Side-chain chemistry of a minibinder against a bacterial glyoxalase-family protein

A surface that mixes acids, bases and aromatic rings is a difficult partner, because a charge that complements one residue may repel its neighbor, and covering a ring can bury polar groups nearby. The target, a bacterial protein of the glyoxalase/bleomycin resistance/dioxygenase family, presents such a surface, built mainly from β-strands. All structures and outcomes here are model predictions, plausible but untested by experiment.

Target sequence: MIERLRQVFVHAHNLHEQCRFYETLGFKLRFRDGDRWAQFDTGDASFALAGDEEALGAAPGEWLPVFQVPSLDVSMTEARAAGGTVGDVRDMGDHGRTVRVTDNAGASFALFQPA

Starting minibinder, 66 residues: NKTIKVRVRLPPKPGGKPTEIEYTLPGEPPKTFNNEDELKEYLKDDPELFFRIMRRVREKRREYYQ

This is the structural model for those sequences.
Amino acid sequence: MIERLRQVFVHAHNLHEQCRFYETLGFKLRFRDGDRWAQFDTGDASFALAGDEEALGAAPGEWLPVFQVPSLDVSMTEARAAGGTVGDVRDMGDHGRTVRVTDNAGASFALFQPA
Amino acid sequence: NKTIKVRVRLPPKPGGKPTEIEYTLPGEPPKTFNNEDELKEYLKDDPELFFRIMRRVREKRREYYQ
Repeated sequence: MIERLRQVFVHAHNLHEQCRFYETLGFKLRFRDGDRWAQFDTGDASFALAGDEEALGAAPGEWLPVFQVPSLDVSMTEARAAGGTVGDVRDMGDHGRTVRVTDNAGASFALFQPA
Repeated sequence: NKTIKVRVRLPPKPGGKPTEIEYTLPGEPPKTFNNEDELKEYLKDDPELFFRIMRRVREKRREYYQ
């Protein structure tokens, strides 16, 4: 069901300044998309700073792991049945579809189905 | 700043697909593709970068055909 941990992102309200923080610690910035997104090269799973519009409802400073699934709709149904809360699907076109899930104990993460 | 740079070649009539897409990552040489399908295949393991490039492609198409 779960294919892999794809990415971890954090909601960075002040993305430019936070980018400098991680670069100072030796994280290798791969690219930015203005103040919307900064992606670092951290191996098989990526690390990213997400601007306000990209944070999938995460609060500033909140981290969300992103798990890749073969079927978002199946995983959403299973999450609800297991006592979780499922947010609104974000359709990202050629990138895929993603959704925030909160488990039965209040821990949040994202599911991603590639296009 | 280290924002990706994107250049596109577009046909004169609206609705046509790009005939050239070029992107440049910070500190790297430009990479050029003949169409969106070539770009997608090249970046199949990097869908976030593909998404960000295509967002800029769509912005440039919107501006060009205004």

The starting binder uses its N-terminal loop to follow the target strand around R32, while its second helix lies across target F31, W37, M92 and H95. Each candidate carries mutations in the binder and is compared with the parent, the best design up to that point.

The first candidate, R52E, is predicted to bind far more weakly. In the parent, helix residue R52 lies against target F31 and W37 and forms salt bridges with target D33 and E54. The variant cannot be placed reliably, probably because glutamate brings a negative charge up to those acids.

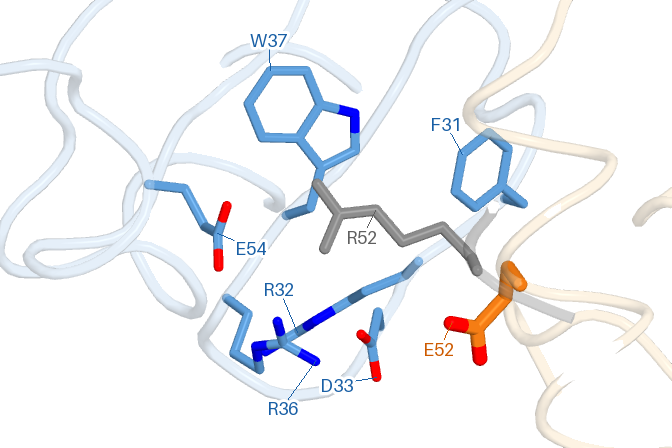
R52E near target F31, D33, W37 and E54, with the old side chain in gray, the new one in orange and target residues in blue. In every panel, a dashed line is a polar contact in that particular model; the text follows the consensus of the predictions, so the two can differ.

L25W with E59W gives a large predicted loss. Binder L25, in a loop, only grazes target R30 and F31, and helix residue E59 grazes target R36. The model finds no dependable binding mode with the tryptophans. Their bulk may be hard to accommodate, but neither can be singled out.

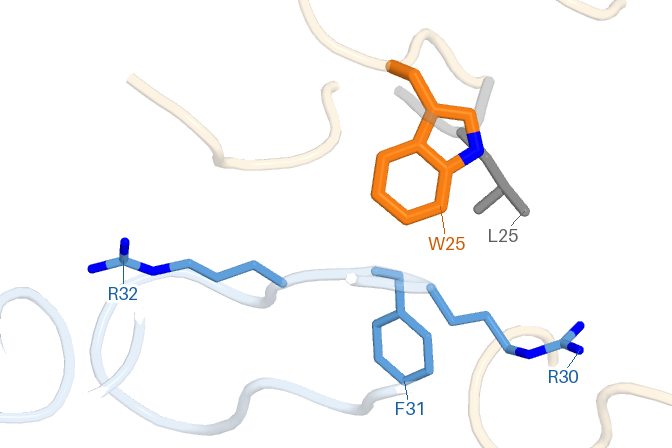
L25W beside target R30, F31 and R32.

E48D with F51Y is computed to be favorable. Binder E48 contacts target W37 and H95. The shorter D48 leaves W37, keeps a hydrogen bond to H95, and adds a salt bridge to target R6, a hydrogen bond to Q39 and contact with F31. Binder Y51 rests on target M92 and H95 as phenylalanine did. The richer polar network plausibly outweighs a lost backbone hydrogen bond from binder K2 to target R32, although the mutations are not separated. This candidate becomes the parent.

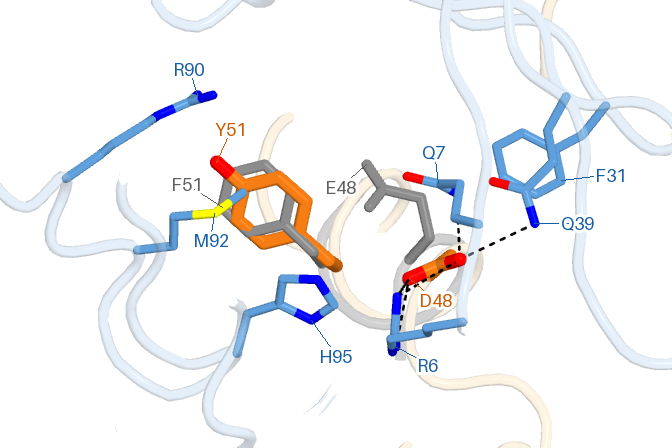
E48D and F51Y among target R6, Q39, M92 and H95.

With D48F and Y51F, predicted binding is weaker. Binder F48 touches target R6, Q7 and H95, but its ring cannot reproduce the salt bridge and hydrogen bonds of aspartate. Position 51 keeps its partners, so the lost polar bonds are the more visible explanation, though the missing tyrosine hydroxyl may also count.

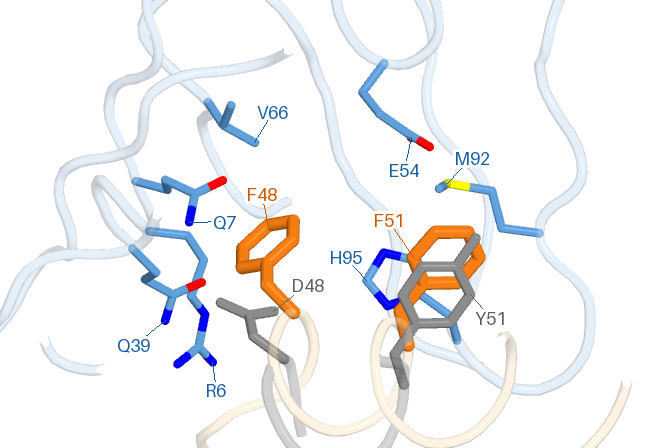
D48F and Y51F near target R6, Q7, Q39, M92 and H95.

R56K leaves predicted binding essentially unchanged. Either base at this helix position forms a salt bridge with target D33, suggesting that the charge alone suffices in this setting. The parent retains R56.

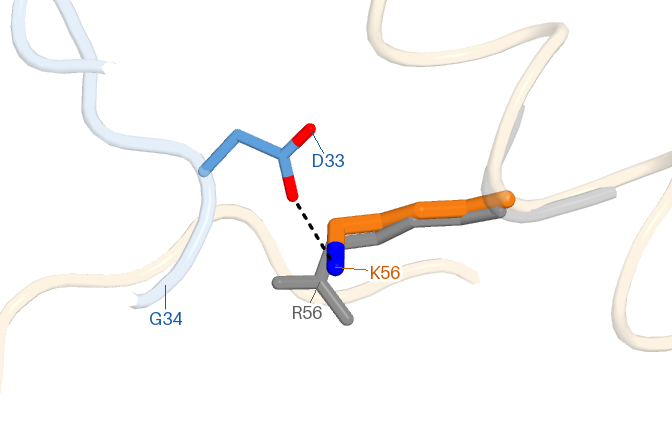
R56K next to target D33 and G34.

I4M yields a predicted gain. This loop residue keeps its backbone hydrogen bond to target R32, while its side-chain contact moves from target F31 to D33, and binder R52 loses its hold on D33. A flexible, unbranched side chain may fit better along the strand, but the contacts do not clearly explain the gain. M4 is carried forward.

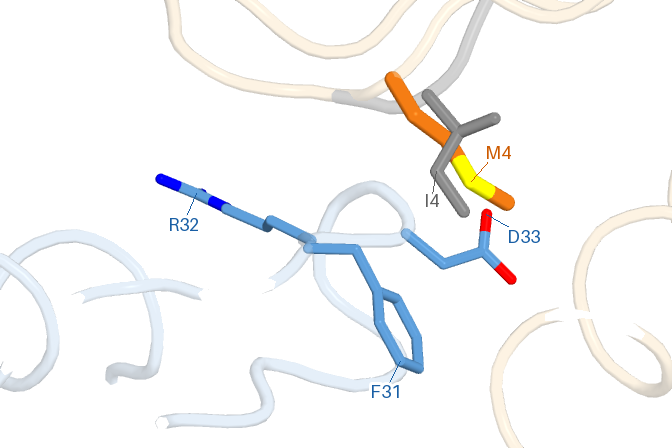
I4M alongside target F31, R32 and D33.

The predicted effect of P47H is strongly negative. Binder P47, at the start of the second helix, only brushes target R6 and H95. Histidine makes a backbone hydrogen bond to H95, but binder D48 loses contact with target F31, and binder T3 with target G34. Proline's rigid ring may help set the start of the helix and thereby position D48.

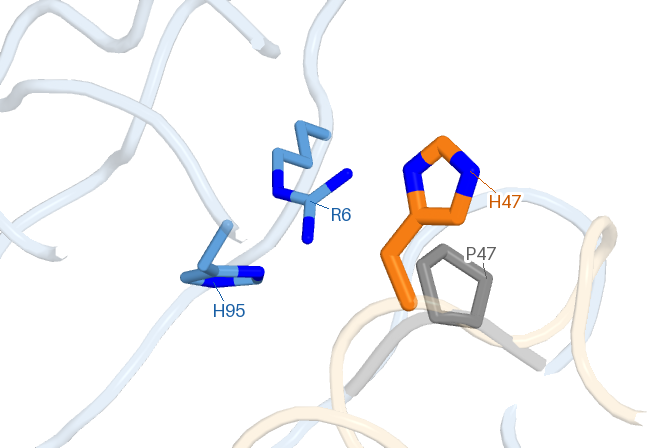
P47H near target R6 and H95.

L25A with D48S is predicted to bind more weakly. Alanine gives up a marginal loop contact. Serine still touches target F31 but lacks the salt bridge to target R6 and the hydrogen bond to Q39. Removal of the carboxylate is the likelier cause, although the pair does not prove it.

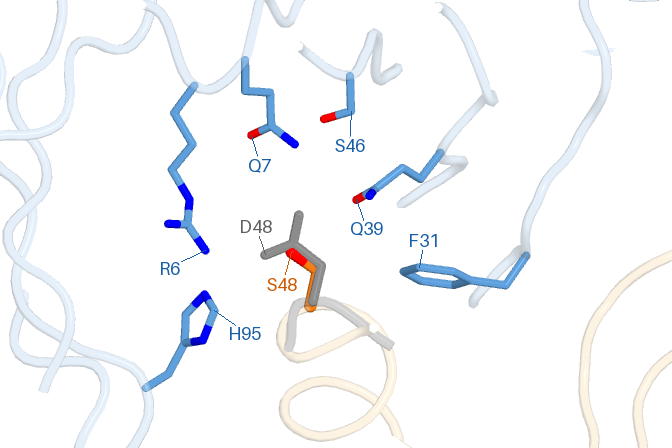
D48S among target R6, Q7, F31 and Q39.

D46R is computed to be highly unfavorable. Binder D46, in the loop just before the second helix, forms a salt bridge with target R30. The mutation would set one arginine against another, and that repulsion may be why no well-defined complex emerges.

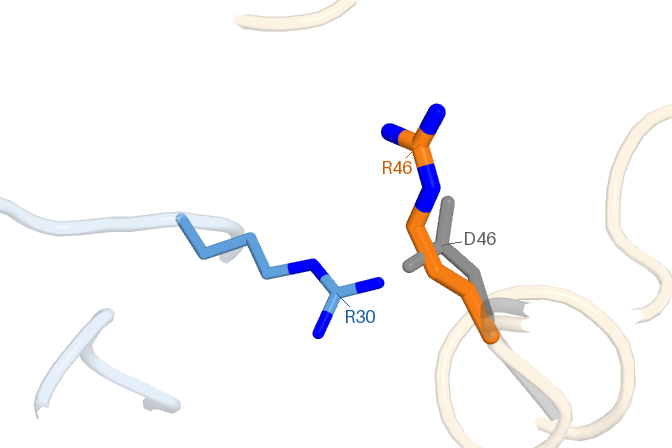
D46R near target R30, with the variant superimposed on the parent's pose.

For M4E with L25K, predicted binding is much weaker. Binder E4 keeps neither the backbone bond to target R32 nor the contact with D33, and binder K25 sits against the like-charged target R30. The binder shifts, with its V6, Y23 and P26 finding new contacts as its K2 leaves target E23 and L29. Repulsion is plausible at both sites, since the new acid replaces a residue that lay against an aspartate.

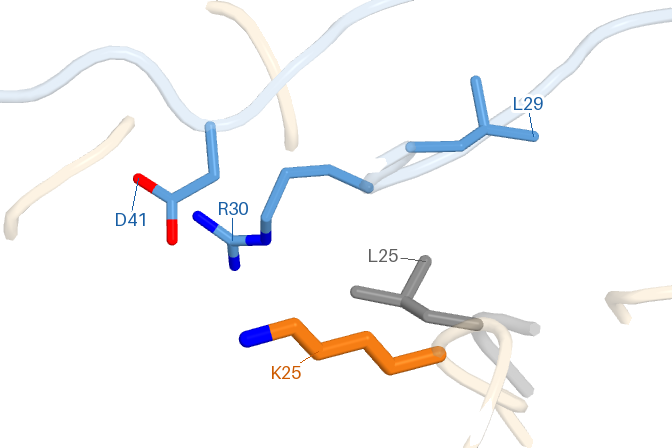
L25K near target L29, R30 and D41, with the parent superimposed on the new pose.

Combining D48S and R56K produces a large predicted loss. Serine removes the acid that engages target R6 and Q39, and the model no longer settles on a binding mode. R56K alone was neutral in an earlier parent, which casts suspicion on D48S. The drop exceeds that of the other serine candidate, however, so the lysine may contribute here.

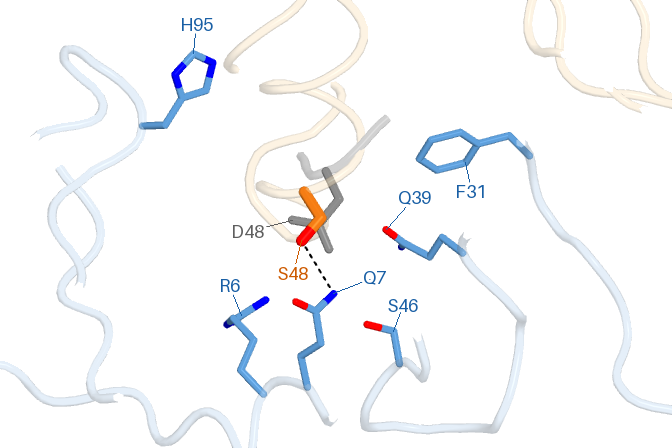
D48S with target R6, F31, Q39 and H95 around it.

R52M with R58Q is computed to be unfavorable. Binder M52 preserves the contacts with target F31 and W37 but cannot form the salt bridge to E54. Position 58 stays clear of the target in both forms. The result suggests that nonpolar contact alone is insufficient at position 52, though R58Q could act through the binder's own helix.

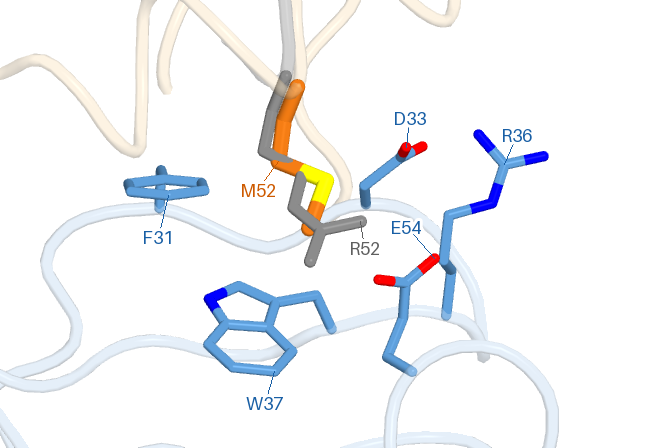
R52M near target F31, D33, W37 and E54.

Y51F with E59K has a negative predicted effect. The ring at position 51 still meets target M92 and H95. Binder E59, which in this parent forms a salt bridge with target R36, becomes a lysine with no lasting partner, and binder R55 loses its bridge to target E54. These electrostatic changes could account for the decline, but the hydroxyl's share is unresolved.

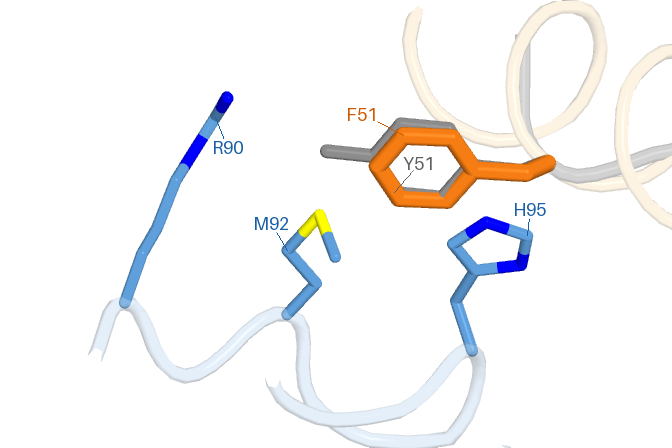
Y51F beside target R90, M92 and H95.

D46E with D48E makes no appreciable difference to predicted binding. Both longer acids keep their salt bridges, to target R30 and R6 respectively, and binder E28 also pairs with R30. Binder E48, however, touches target H95 in place of F31 and Q39 and loses the Q39 hydrogen bond. Opposing effects may be cancelling, and the parent stands.

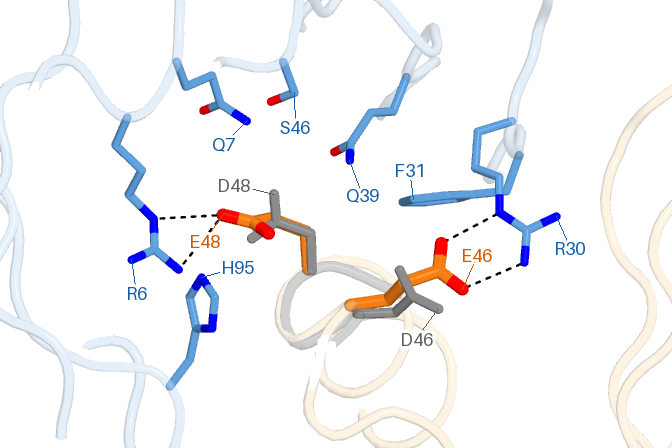
D46E and D48E near target R6, R30, F31 and Q39.

Y51R is predicted to bind much more weakly. Arginine still reaches target M92 and H95 and adds a salt bridge to E54, but it also approaches the like-charged target R90. Several contacts of the binder's N-terminal loop are lost as loop residues shift onto target F31. The new salt bridge apparently cannot offset the repulsion and the loss of the aromatic ring.

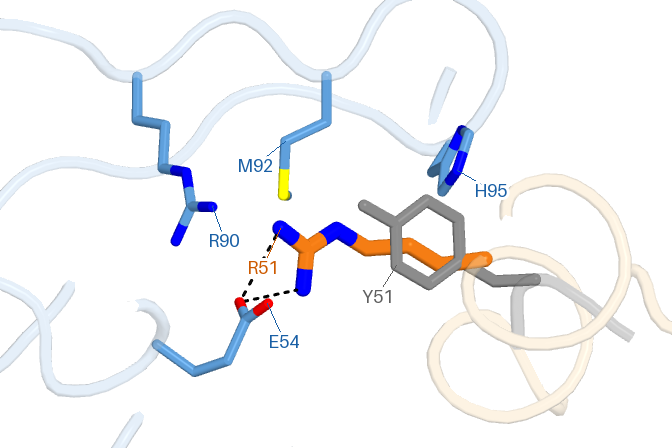
Y51R among target E54, R90, M92 and H95.

L49W with R56K brings a steep predicted loss. In the parent, helix residue L49 sits against target F31 and binder R56 pairs with target D33. The variant's placement is too uncertain to assign contacts. Crowding of F31 by the large indole is a reasonable guess, but R56K also appears in another poorly placed candidate and cannot be excluded.

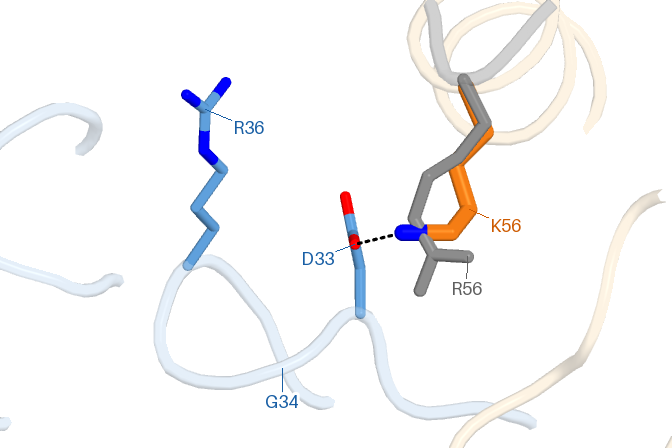
R56K near target D33, G34 and R36.

With D46E alone, predicted binding is stronger. The salt bridge to target R30 persists, binder E28 joins it, and binder R52 gains close contact with target E54. The extra methylene may let the acids arrange themselves better around R30. The comparison also implies that D48E cancelled this benefit in the earlier pair. E46 enters the parent.

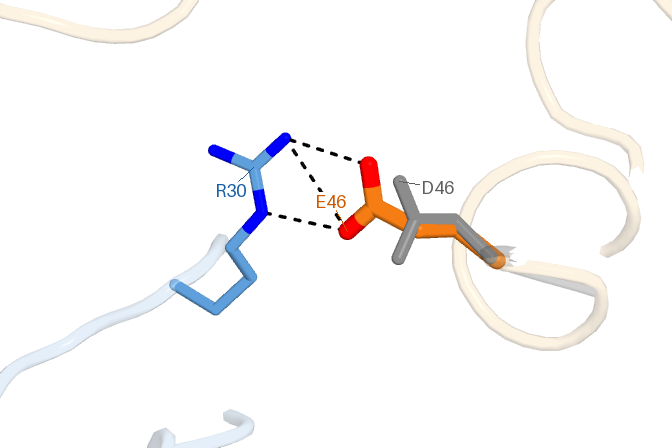
D46E next to target R30.

L25T is about neutral for predicted binding. Threonine skims target R30 and F31 just as leucine does, suggesting that this loop position contributes little directly. The parent keeps L25.

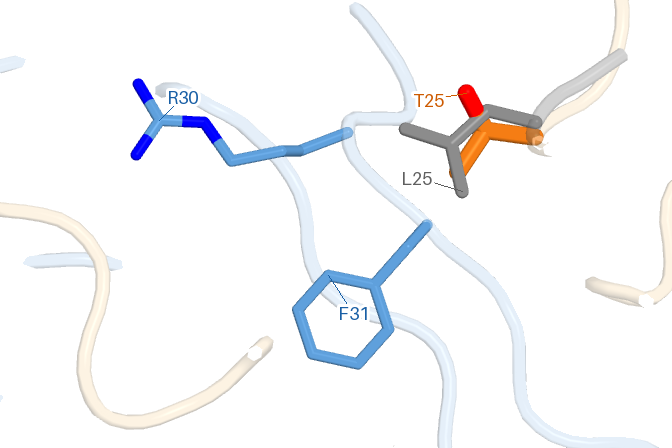
L25T beside target R30 and F31.

T3D with R52H has a positive predicted effect. Binder H52 keeps the contacts with target F31 and W37 and trades the E54 salt bridge for contact and a hydrogen bond with target D33. Binder D3 replaces a simple contact with target G34 by a hydrogen bond to its backbone, despite lying near the like-charged D33. Histidine may suit its site by being both aromatic and a hydrogen-bond donor, but either mutation could supply the gain. Both are retained.

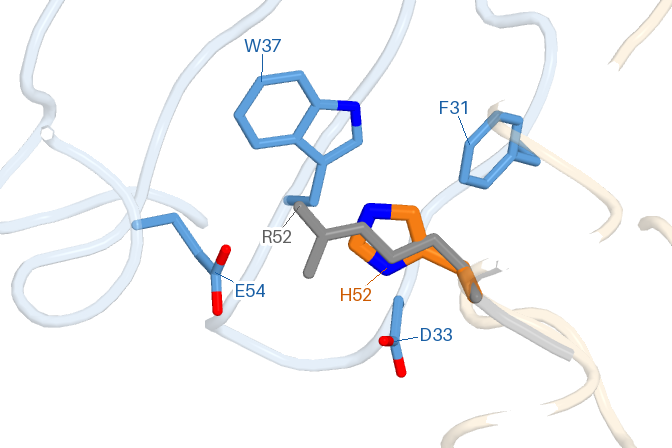
R52H among target F31, D33, W37 and E54.

This candidate is the best design overall, combining T3D, I4M, D46E, E48D, F51Y and R52H. It is predicted to bind far more tightly than the starting design, and its interface is modelled with confidence.

Final sequence: NKDMKVRVRLPPKPGGKPTEIEYTLPGEPPKTFNNEDELKEYLKDEPDLFYHIMRRVREKRREYYQ

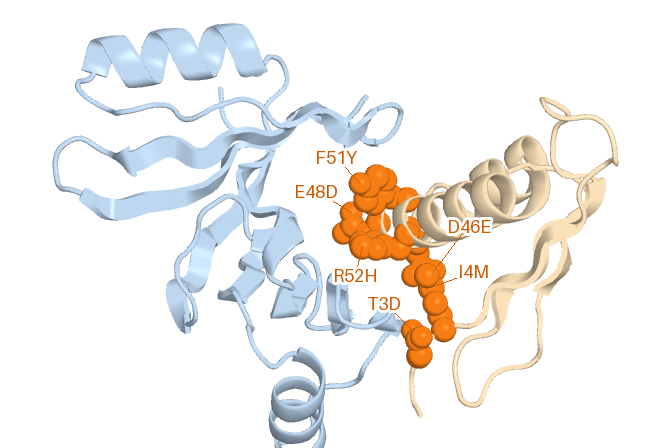
The final complex, with the target in pale blue, the binder in pale orange and side chains that differ from the start as orange spheres.

The predictions favor a binder that covers the target's aromatic residues while matching the polar groups around them. Target R30 prefers an acid at binder position 46, glutamate more than aspartate, supported by binder E28. The polar cluster of target R6, Q7, Q39 and H95 is best served by the shorter aspartate at position 48, preceded by proline. Leucine at 49 covers target F31, and an aromatic ring at 51, tyrosine in the best design, covers M92 and H95. Position 52 appears to need a side chain that lies against target F31 and W37 while donating a hydrogen bond to a nearby acid, as histidine or arginine can.

Around this core, the modelled interface pairs binder K2 with target E23, binder R55 with target E54, binder R56 with target D33 and binder E59 with target R36. Methionine is favored at position 4, whose backbone bonds to target R32. The predictions argue against an acid at 52, arginine at 46 or 51, and histidine at 47. With less certainty, because the mutations come in pairs, they also disfavor removing the acid at 48 or 59, an acid at 4, lysine at 25, and tryptophan at 25, 49 or 59.